# Designing a nanobody against dTTP/UTP pyrophosphatase

The target, dTTP/UTP pyrophosphatase: MRIVLASASLRRQELLKRLYNRFDIIISNFDEESVKYNGSPEEYVKELSNGKALDVAQTLDDGAIVIAADTIVVHDNNILLKPKDENDAEKMLKSLSGDIHHVYSGVTVVNTYNGKIVNEAVVTEVKFSELKDEEIKRYIKTGEPMDKAGAYGIQGYGGIFVEKINGSYYNVVGLPLNKLKNMLEEVM

The starting nanobody, numbered sequentially along its chain: QVQLVEYGGGSVQAGGYLRLSCVASGSLSNVFMLGWYRQAPGKERELVASIKSGGNTIYADSVKGRFTISRDNAKNTVYLQMNSLKPEDTAVYYCAATLKTAGGERYWGQGTQVTVSS

Structure prediction before any mutation:
Amino acid sequence: MRIVLASASLRRQELLKRLYNRFDIIISNFDEESVKYNGSPEEYVKELSNGKALDVAQTLDDGAIVIAADTIVVHDNNILLKPKDENDAEKMLKSLSGDIHHVYSGVTVVNTYNGKIVNEAVVTEVKFSELKDEEIKRYIKTGEPMDKAGAYGIQGYGGIFVEKINGSYYNVVGLPLNKLKNMLEEVM
Amino acid sequence: QVQLVEYGGGSVQAGGYLRLSCVASGSLSNVFMLGWYRQAPGKERELVASIKSGGNTIYADSVKGRFTISRDNAKNTVYLQMNSLKPEDTAVYYCAATLKTAGGERYWGQGTQVTVSS
């Protein structure tokens, strides 16, 4: 059975190895700008992951199980995207300091052998400790924030900011493995 | 909403051929794939062939080289050309449409009987 990950994310590729020894990576050409945020983080990430999975699945000549995911950080009802520059990263990290935010991932699994599609969202609550200005500046200098929503990565140096979580750790990294395992069973 | 009606079922002798058609009504703009499924008595419904919106096709191993799925977008019709038929191809054949949204919601036709006698 062919497994395809429709993601360029190295984090998702590493996480998927916990479920499969081998899989193909095919990057989606889905236009993410075509999906508009309507105030529901859950629906937004579900639609994004669905578009990515179907875009890849439609190009395949052989049977496959196609997996896509999309992850956003939400604080004060706002989506925190990848920072535009270091000043933006600093503002984001200061806004998260000492406070709670939520990480939403949408996951879509397409089984082209039987035509089934499963589409779910997962949320994890994340609490940051109070951050000092010097810690924020040191972290930004690592470069780690610049390709990450909310300007941090829990799996890397940004992990020192995370006081606690309620929900899946792997969801915060970018691929909620337990939910994905159940979805893979459901799609069969 | 999509409605699907199958045509072309019937009885043939082994080695024969049939062509099934599935006429869709409603908008197909939100359809991810169209497929033919079959269900023999006492067995689960299985995908026989599918054609995705991009034109790519998938076939069950048991029918590769014998069956061909195609579509005519002008007529909103999907075909299944069934050649070199075998008794084990006997089943009710269903057309289905899988949508791009709504978690892959599927719409089914009522089915058409195909019987292959030895």

Every structure and outcome here comes from computation, with no affinity measured.

## Met33Gln and Ser53Leu

Q: Is predicted binding preserved, improved or reduced following Met33Gln and Ser53Leu in the nanobody?

A: Greatly reduced, with no reliable pose. In the parent sequence, Met33 in CDR1 rests against target Gly115, and Ser53 in CDR2 hydrogen-bonds to target Gln58. Glutamine makes the first site polar and leucine removes the hydroxyl from the second, so either could be responsible.

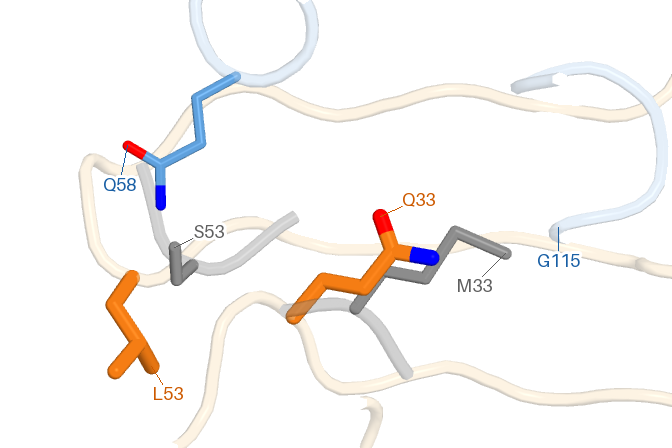
Ser53Leu and Met33Gln beside target Gln58 and Gly115, with old side chains gray, new ones orange and target residues blue. Only one of the repeated predictions is pictured each time, with dashes for its possible hydrogen bonds; the text follows the consensus of the predictions, so the two can differ.

## Thr98Arg

Q: Is Thr98Arg predicted to be a gain-of-affinity substitution?

A: No, predicted affinity drops sharply. Thr98 in CDR3 only grazes target Gly115 and Ile117, yet with arginine the complex cannot be modelled confidently. A long, charged side chain probably fits poorly beside this nonpolar patch.

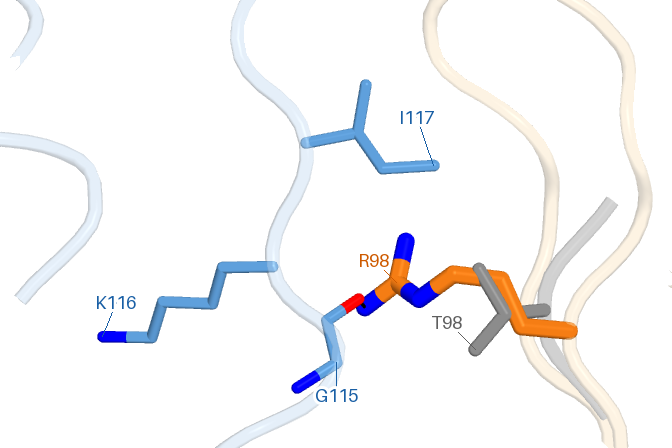
Thr98Arg with target Gly115, Lys116 and Ile117.

## Asn56Ser and Leu99Pro

Q: How does predicted affinity change with Asn56Ser and Leu99Pro?

A: It falls. Asn56 in CDR2 lies against target Thr59 and Leu60 and hydrogen-bonds to Asp61; serine trades these for a bond to the target's Gln58 backbone. Pro99, like the leucine before it, skims target Ile117. Nanobody Phe32 and Thr98 gain contacts while Leu47 loses target Asn114, and the two substitutions' effects cannot be separated.

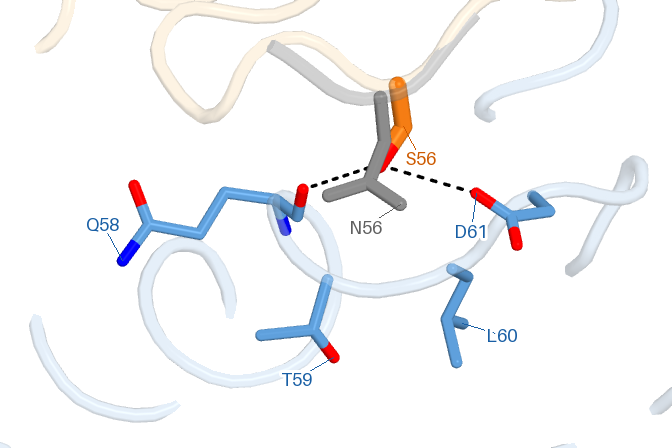
Asn56Ser with target Gln58, Thr59, Leu60 and Asp61.

## Lys52Ser

Q: Does Lys52Ser preserve, improve or reduce modelled binding?

A: It reduces it severely, leaving no dependable pose. Lys52 in CDR2 leans on target Ala57 and Gln58 and hydrogen-bonds to the Leu60 backbone. Serine is probably too short to fill that space at the end of the target helix.

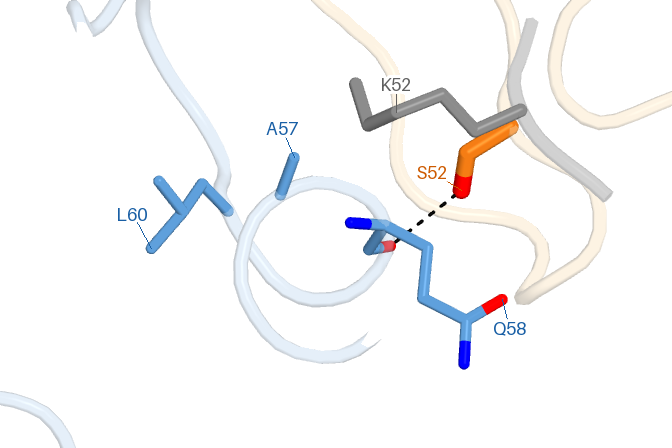
Lys52Ser with target Ala57, Gln58 and Leu60.

## Leu99Ile and Gly103Arg

Q: Do Leu99Ile and Gly103Arg bring a predicted gain in affinity?

A: No, they bring a large predicted loss and an uncertain pose. Both CDR3 residues originally brush target Ile117, and Gly103 also brushes Asn119. Branching near the backbone at 99 or bulk at 103 might disturb the loop.

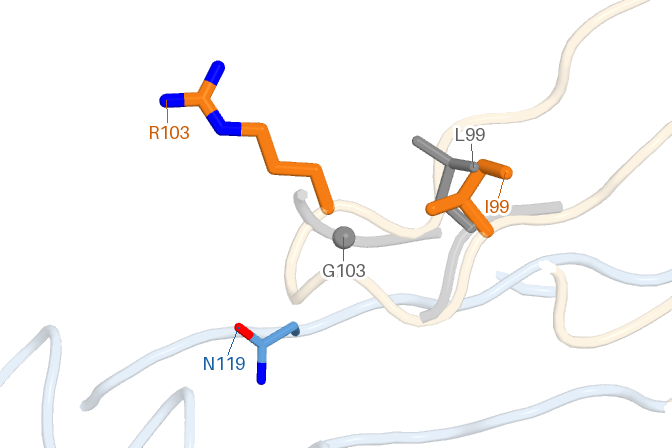
Gly103Arg and Leu99Ile with target Asn119.

## Asn56Thr and Gly103Ser

Q: What happens to predicted affinity with Asn56Thr and Gly103Ser?

A: It falls steeply, and no convincing complex emerges. Threonine may not reproduce asparagine's bond to target Asp61, while serine restricts the backbone at 103, near target Ile117 and Asn119. Even modest changes can be costly in combination.

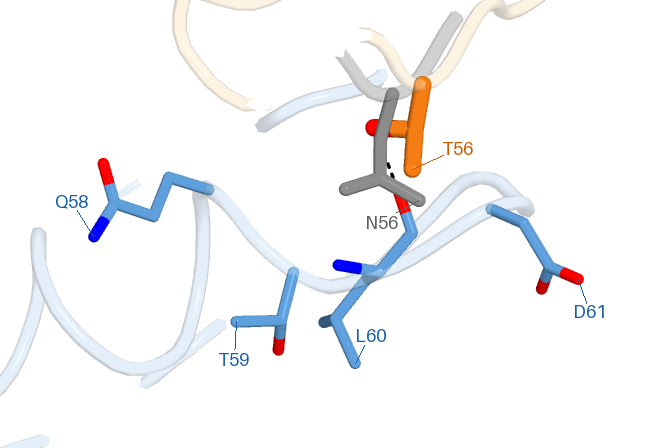
Asn56Thr with target Gln58, Thr59, Leu60 and Asp61.

## Lys100Trp and Gly103Trp

Q: Is computed binding preserved, improved or reduced after Lys100Trp and Gly103Trp?

A: Much reduced, with the nanobody's placement unresolved. Lys100 in CDR3 touches target Leu54 and hydrogen-bonds through its backbone to Asn50. Two large indole rings may crowd the loop between the target's helix and strand.

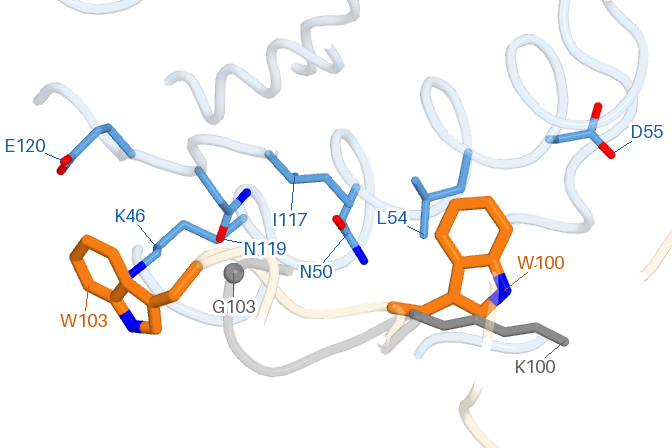
Lys100Trp and Gly103Trp, overlaid on the parent's pose, with target Lys46, Asn50, Leu54, Asp55, Ile117, Asn119 and Glu120.

## Phe32Trp

Q: Is Phe32Trp expected to increase affinity?

A: No, a large decrease is expected. Phe32 in CDR1 sits against Leu54, Ala57 and Gln58 of the target helix. Tryptophan keeps these and also reaches target Val110, Thr112 and Ile117. The contacts do not explain the loss, and they show that touching more of the target need not help.

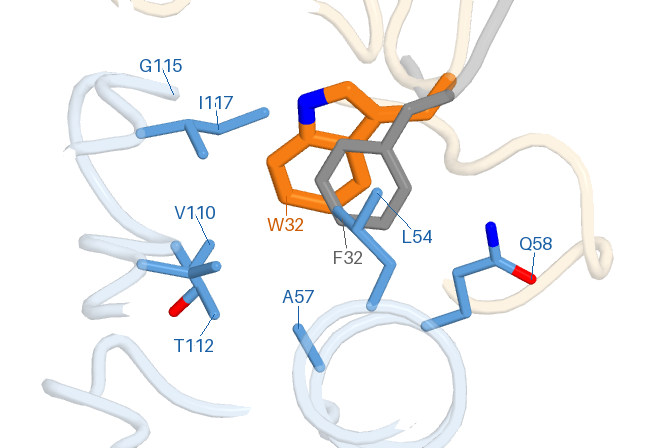
Phe32Trp with target Leu54, Ala57, Gln58, Val110, Thr112, Gly115 and Ile117.

## Gly103Asn

Q: What change in predicted affinity results from Gly103Asn?

A: A decline. Asparagine grazes target Ile117 and Asn119 just as glycine does, and nanobody Phe32 gains target Val110, so the contacts offer no explanation. Every replacement at 103 accompanies a loss, suggesting that the loop benefits from glycine's small size or backbone freedom.

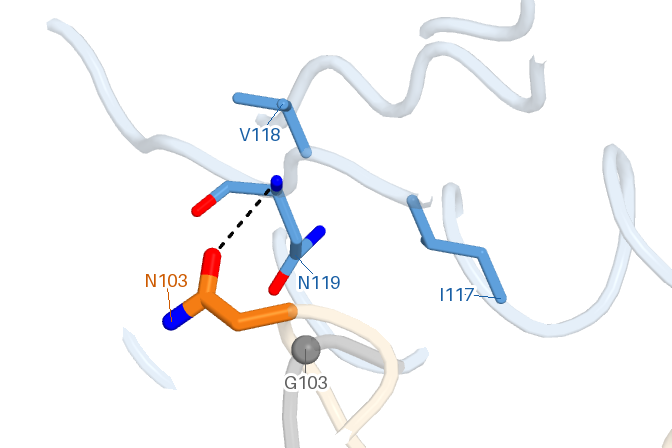
Gly103Asn with target Ile117, Val118 and Asn119.

## Asn56Tyr and Gly104Trp

Q: Do Asn56Tyr and Gly104Trp preserve, improve or reduce predicted binding?

A: They reduce it drastically, and no trustworthy pose is found. One ring replaces the partner of target Asp61, and the other replaces a CDR3 glycine in slight contact with target Ile117. Either may be too bulky.

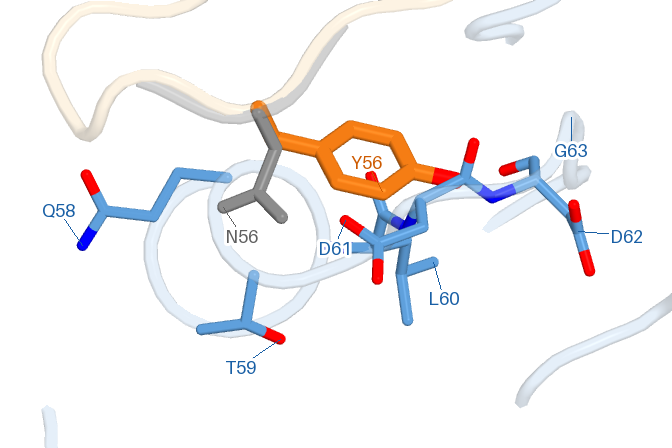
Asn56Tyr, overlaid on the parent's pose, with target Gln58, Thr59, Leu60, Asp61, Asp62 and Gly63.

## Phe32Asn

Q: Does Phe32Asn yield a gain in modelled affinity?

A: No, modelled affinity plunges and the pose becomes unreliable. A small polar amide probably cannot replace the ring against target Leu54 and Ala57. Since tryptophan also fares badly, the site seems to select for size and shape as well as hydrophobicity.

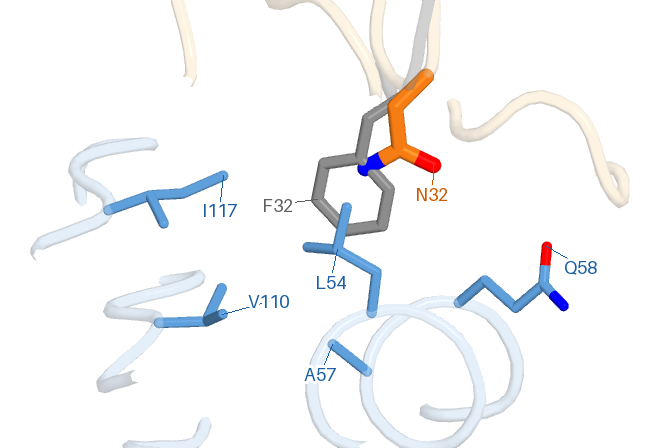
Phe32Asn, overlaid on the parent's pose, with target Leu54, Ala57, Gln58, Val110 and Ile117.

## Asn56Gly and Ala102Pro

Q: How does predicted affinity respond to Asn56Gly and Ala102Pro?

A: It rises, and this design becomes the parent sequence. Gly56 gives up asparagine's contacts for a backbone-to-backbone hydrogen bond with target Gln58. Nanobody Gly54 makes a similar bond, and the backbone of Thr57 bonds to target Asp61. In CDR3, Ala102 has no consistent contact, whereas proline meets target Glu47 and Asn50. Nanobody Phe32 gains target Ile117, while Leu47 loses Tyr113.

Glycine may let CDR2 settle against the helix end, and proline may stiffen CDR3, but neither can be credited alone.

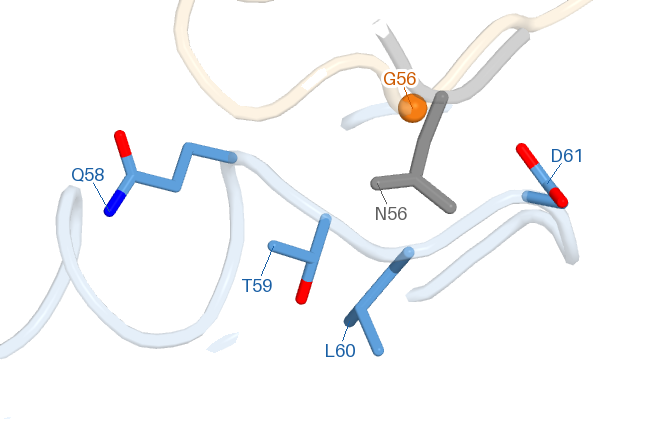
Asn56Gly with target Gln58, Thr59, Leu60 and Asp61.

## Thr98Asp and Pro102Thr

Q: Is predicted binding preserved, improved or reduced when Thr98Asp and Pro102Thr enter the new parent sequence?

A: Strongly reduced. Position 98 goes from brushing target Ile117 to pressing on Gly115, and position 102 leaves target Glu47 and Asn50 for Asn119. CDR2 gains bonds to target Asp62, but nanobody Phe32 loses target Ile117, Lys52 loses Ala57, and Arg106 loses its bond to the Gly115 backbone. Charge at 98 may again be unwelcome, though removing the proline could also matter.

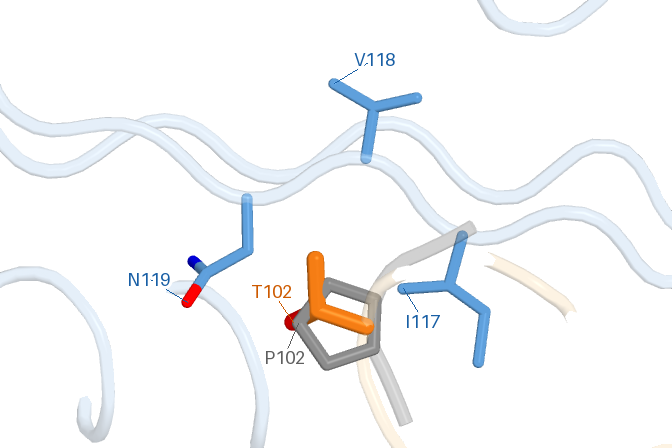
Pro102Thr, with the parent overlaid on the new pose, beside target Ile117, Val118 and Asn119.

## Ser53Gly

Q: Is Ser53Gly a gain-of-affinity substitution in the prediction?

A: No, it lowers predicted affinity. The serine's hydrogen bond to target Gln58 dwindles to a glancing contact, and nanobody Phe32 loses target Ile117. Nanobody Leu47 and Ile58 pick up target Tyr113, and the Gly54 backbone gains a bond to Gln58, without making up the difference. The hydroxyl appears useful, which also fits the earlier leucine result.

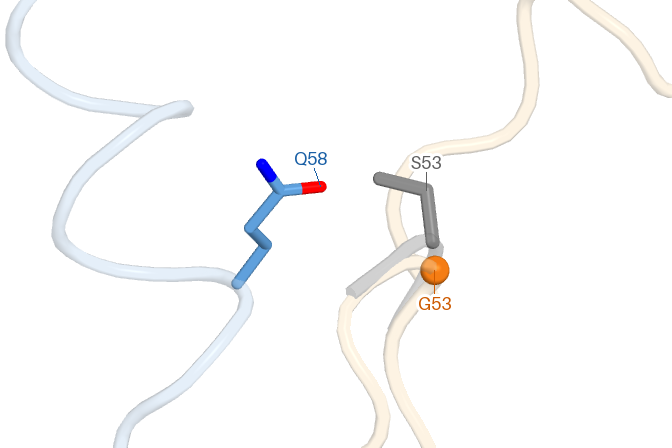
Ser53Gly with target Gln58.

## Lys52Leu

Q: What does Lys52Leu do to predicted affinity?

A: It raises it, and the substitution is carried forward. Leucine stays against target Gln58 but gives up Ala57 and the bond to Leu60. Meanwhile, nanobody Thr57 gains a further hydrogen bond to target Asp61 and a backbone pairing with Asp62. Set beside the serine result, this suggests that position 52 needs nonpolar bulk more than charge.

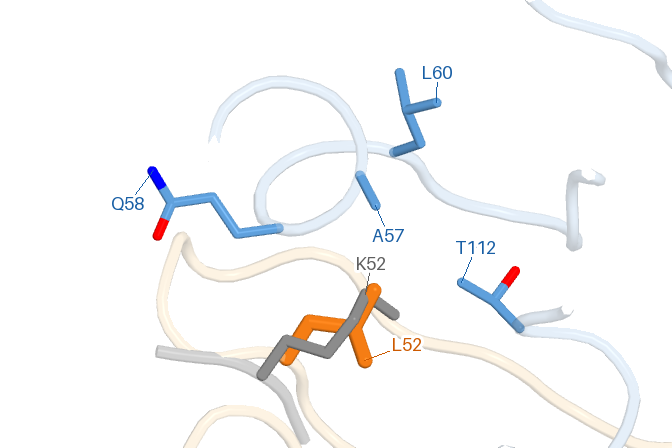
Lys52Leu with target Ala57, Gln58, Leu60 and Thr112.

## What the target wants

The best design carries Lys52Leu, Asn56Gly and Ala102Pro, has a confidently modelled interface, and is predicted to bind far better than the starting nanobody.

Its sequence: QVQLVEYGGGSVQAGGYLRLSCVASGSLSNVFMLGWYRQAPGKERELVASILSGGGTIYADSVKGRFTISRDNAKNTVYLQMNSLKPEDTAVYYCAATLKTPGGERYWGQGTQVTVSS

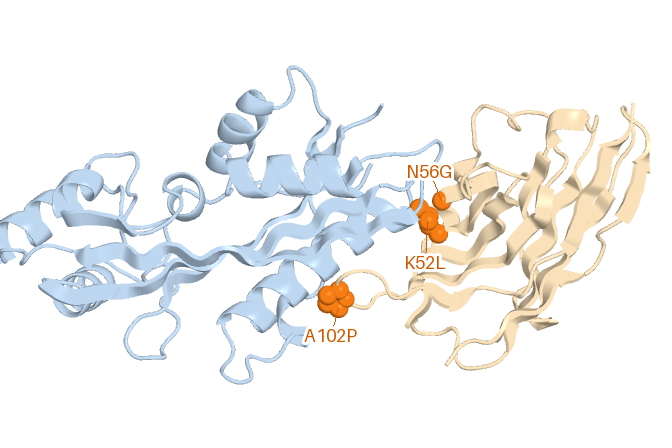
The final complex, with the target pale blue, the nanobody pale orange and the changed side chains as orange spheres.

The predictions favor phenylalanine at nanobody position 32, bridging target Leu54, Ala57 and Gln58 in the helix and Val110 and Ile117 in the strands. In CDR2 they favor leucine at 52, a small hydrogen-bonding serine at 53, and glycines at 54 to 56 whose backbones bond to target Gln58. Nanobody Thr57 bonds to target Asp61 and Asp62, with Ile58 lying against target Asp61 and Thr112.

In CDR3, nanobody Lys100 meets target Asn50 and Leu54, and Pro102 rests on target Glu47, Asn50 and Asn119, although the proline's benefit is seen only together with Gly56. Nanobody Met33 and Arg106 engage target Gly115, while framework Tyr37 and Leu47 engage target Asn114.

The predictions disfavor a larger ring or a small polar residue at 32, a very short side chain at 52, loss of the hydroxyl at 53, charge at 98 and replacement of Gly103. Added bulk at 56, 100 or 104 also looks unpromising, though that evidence comes only from paired substitutions.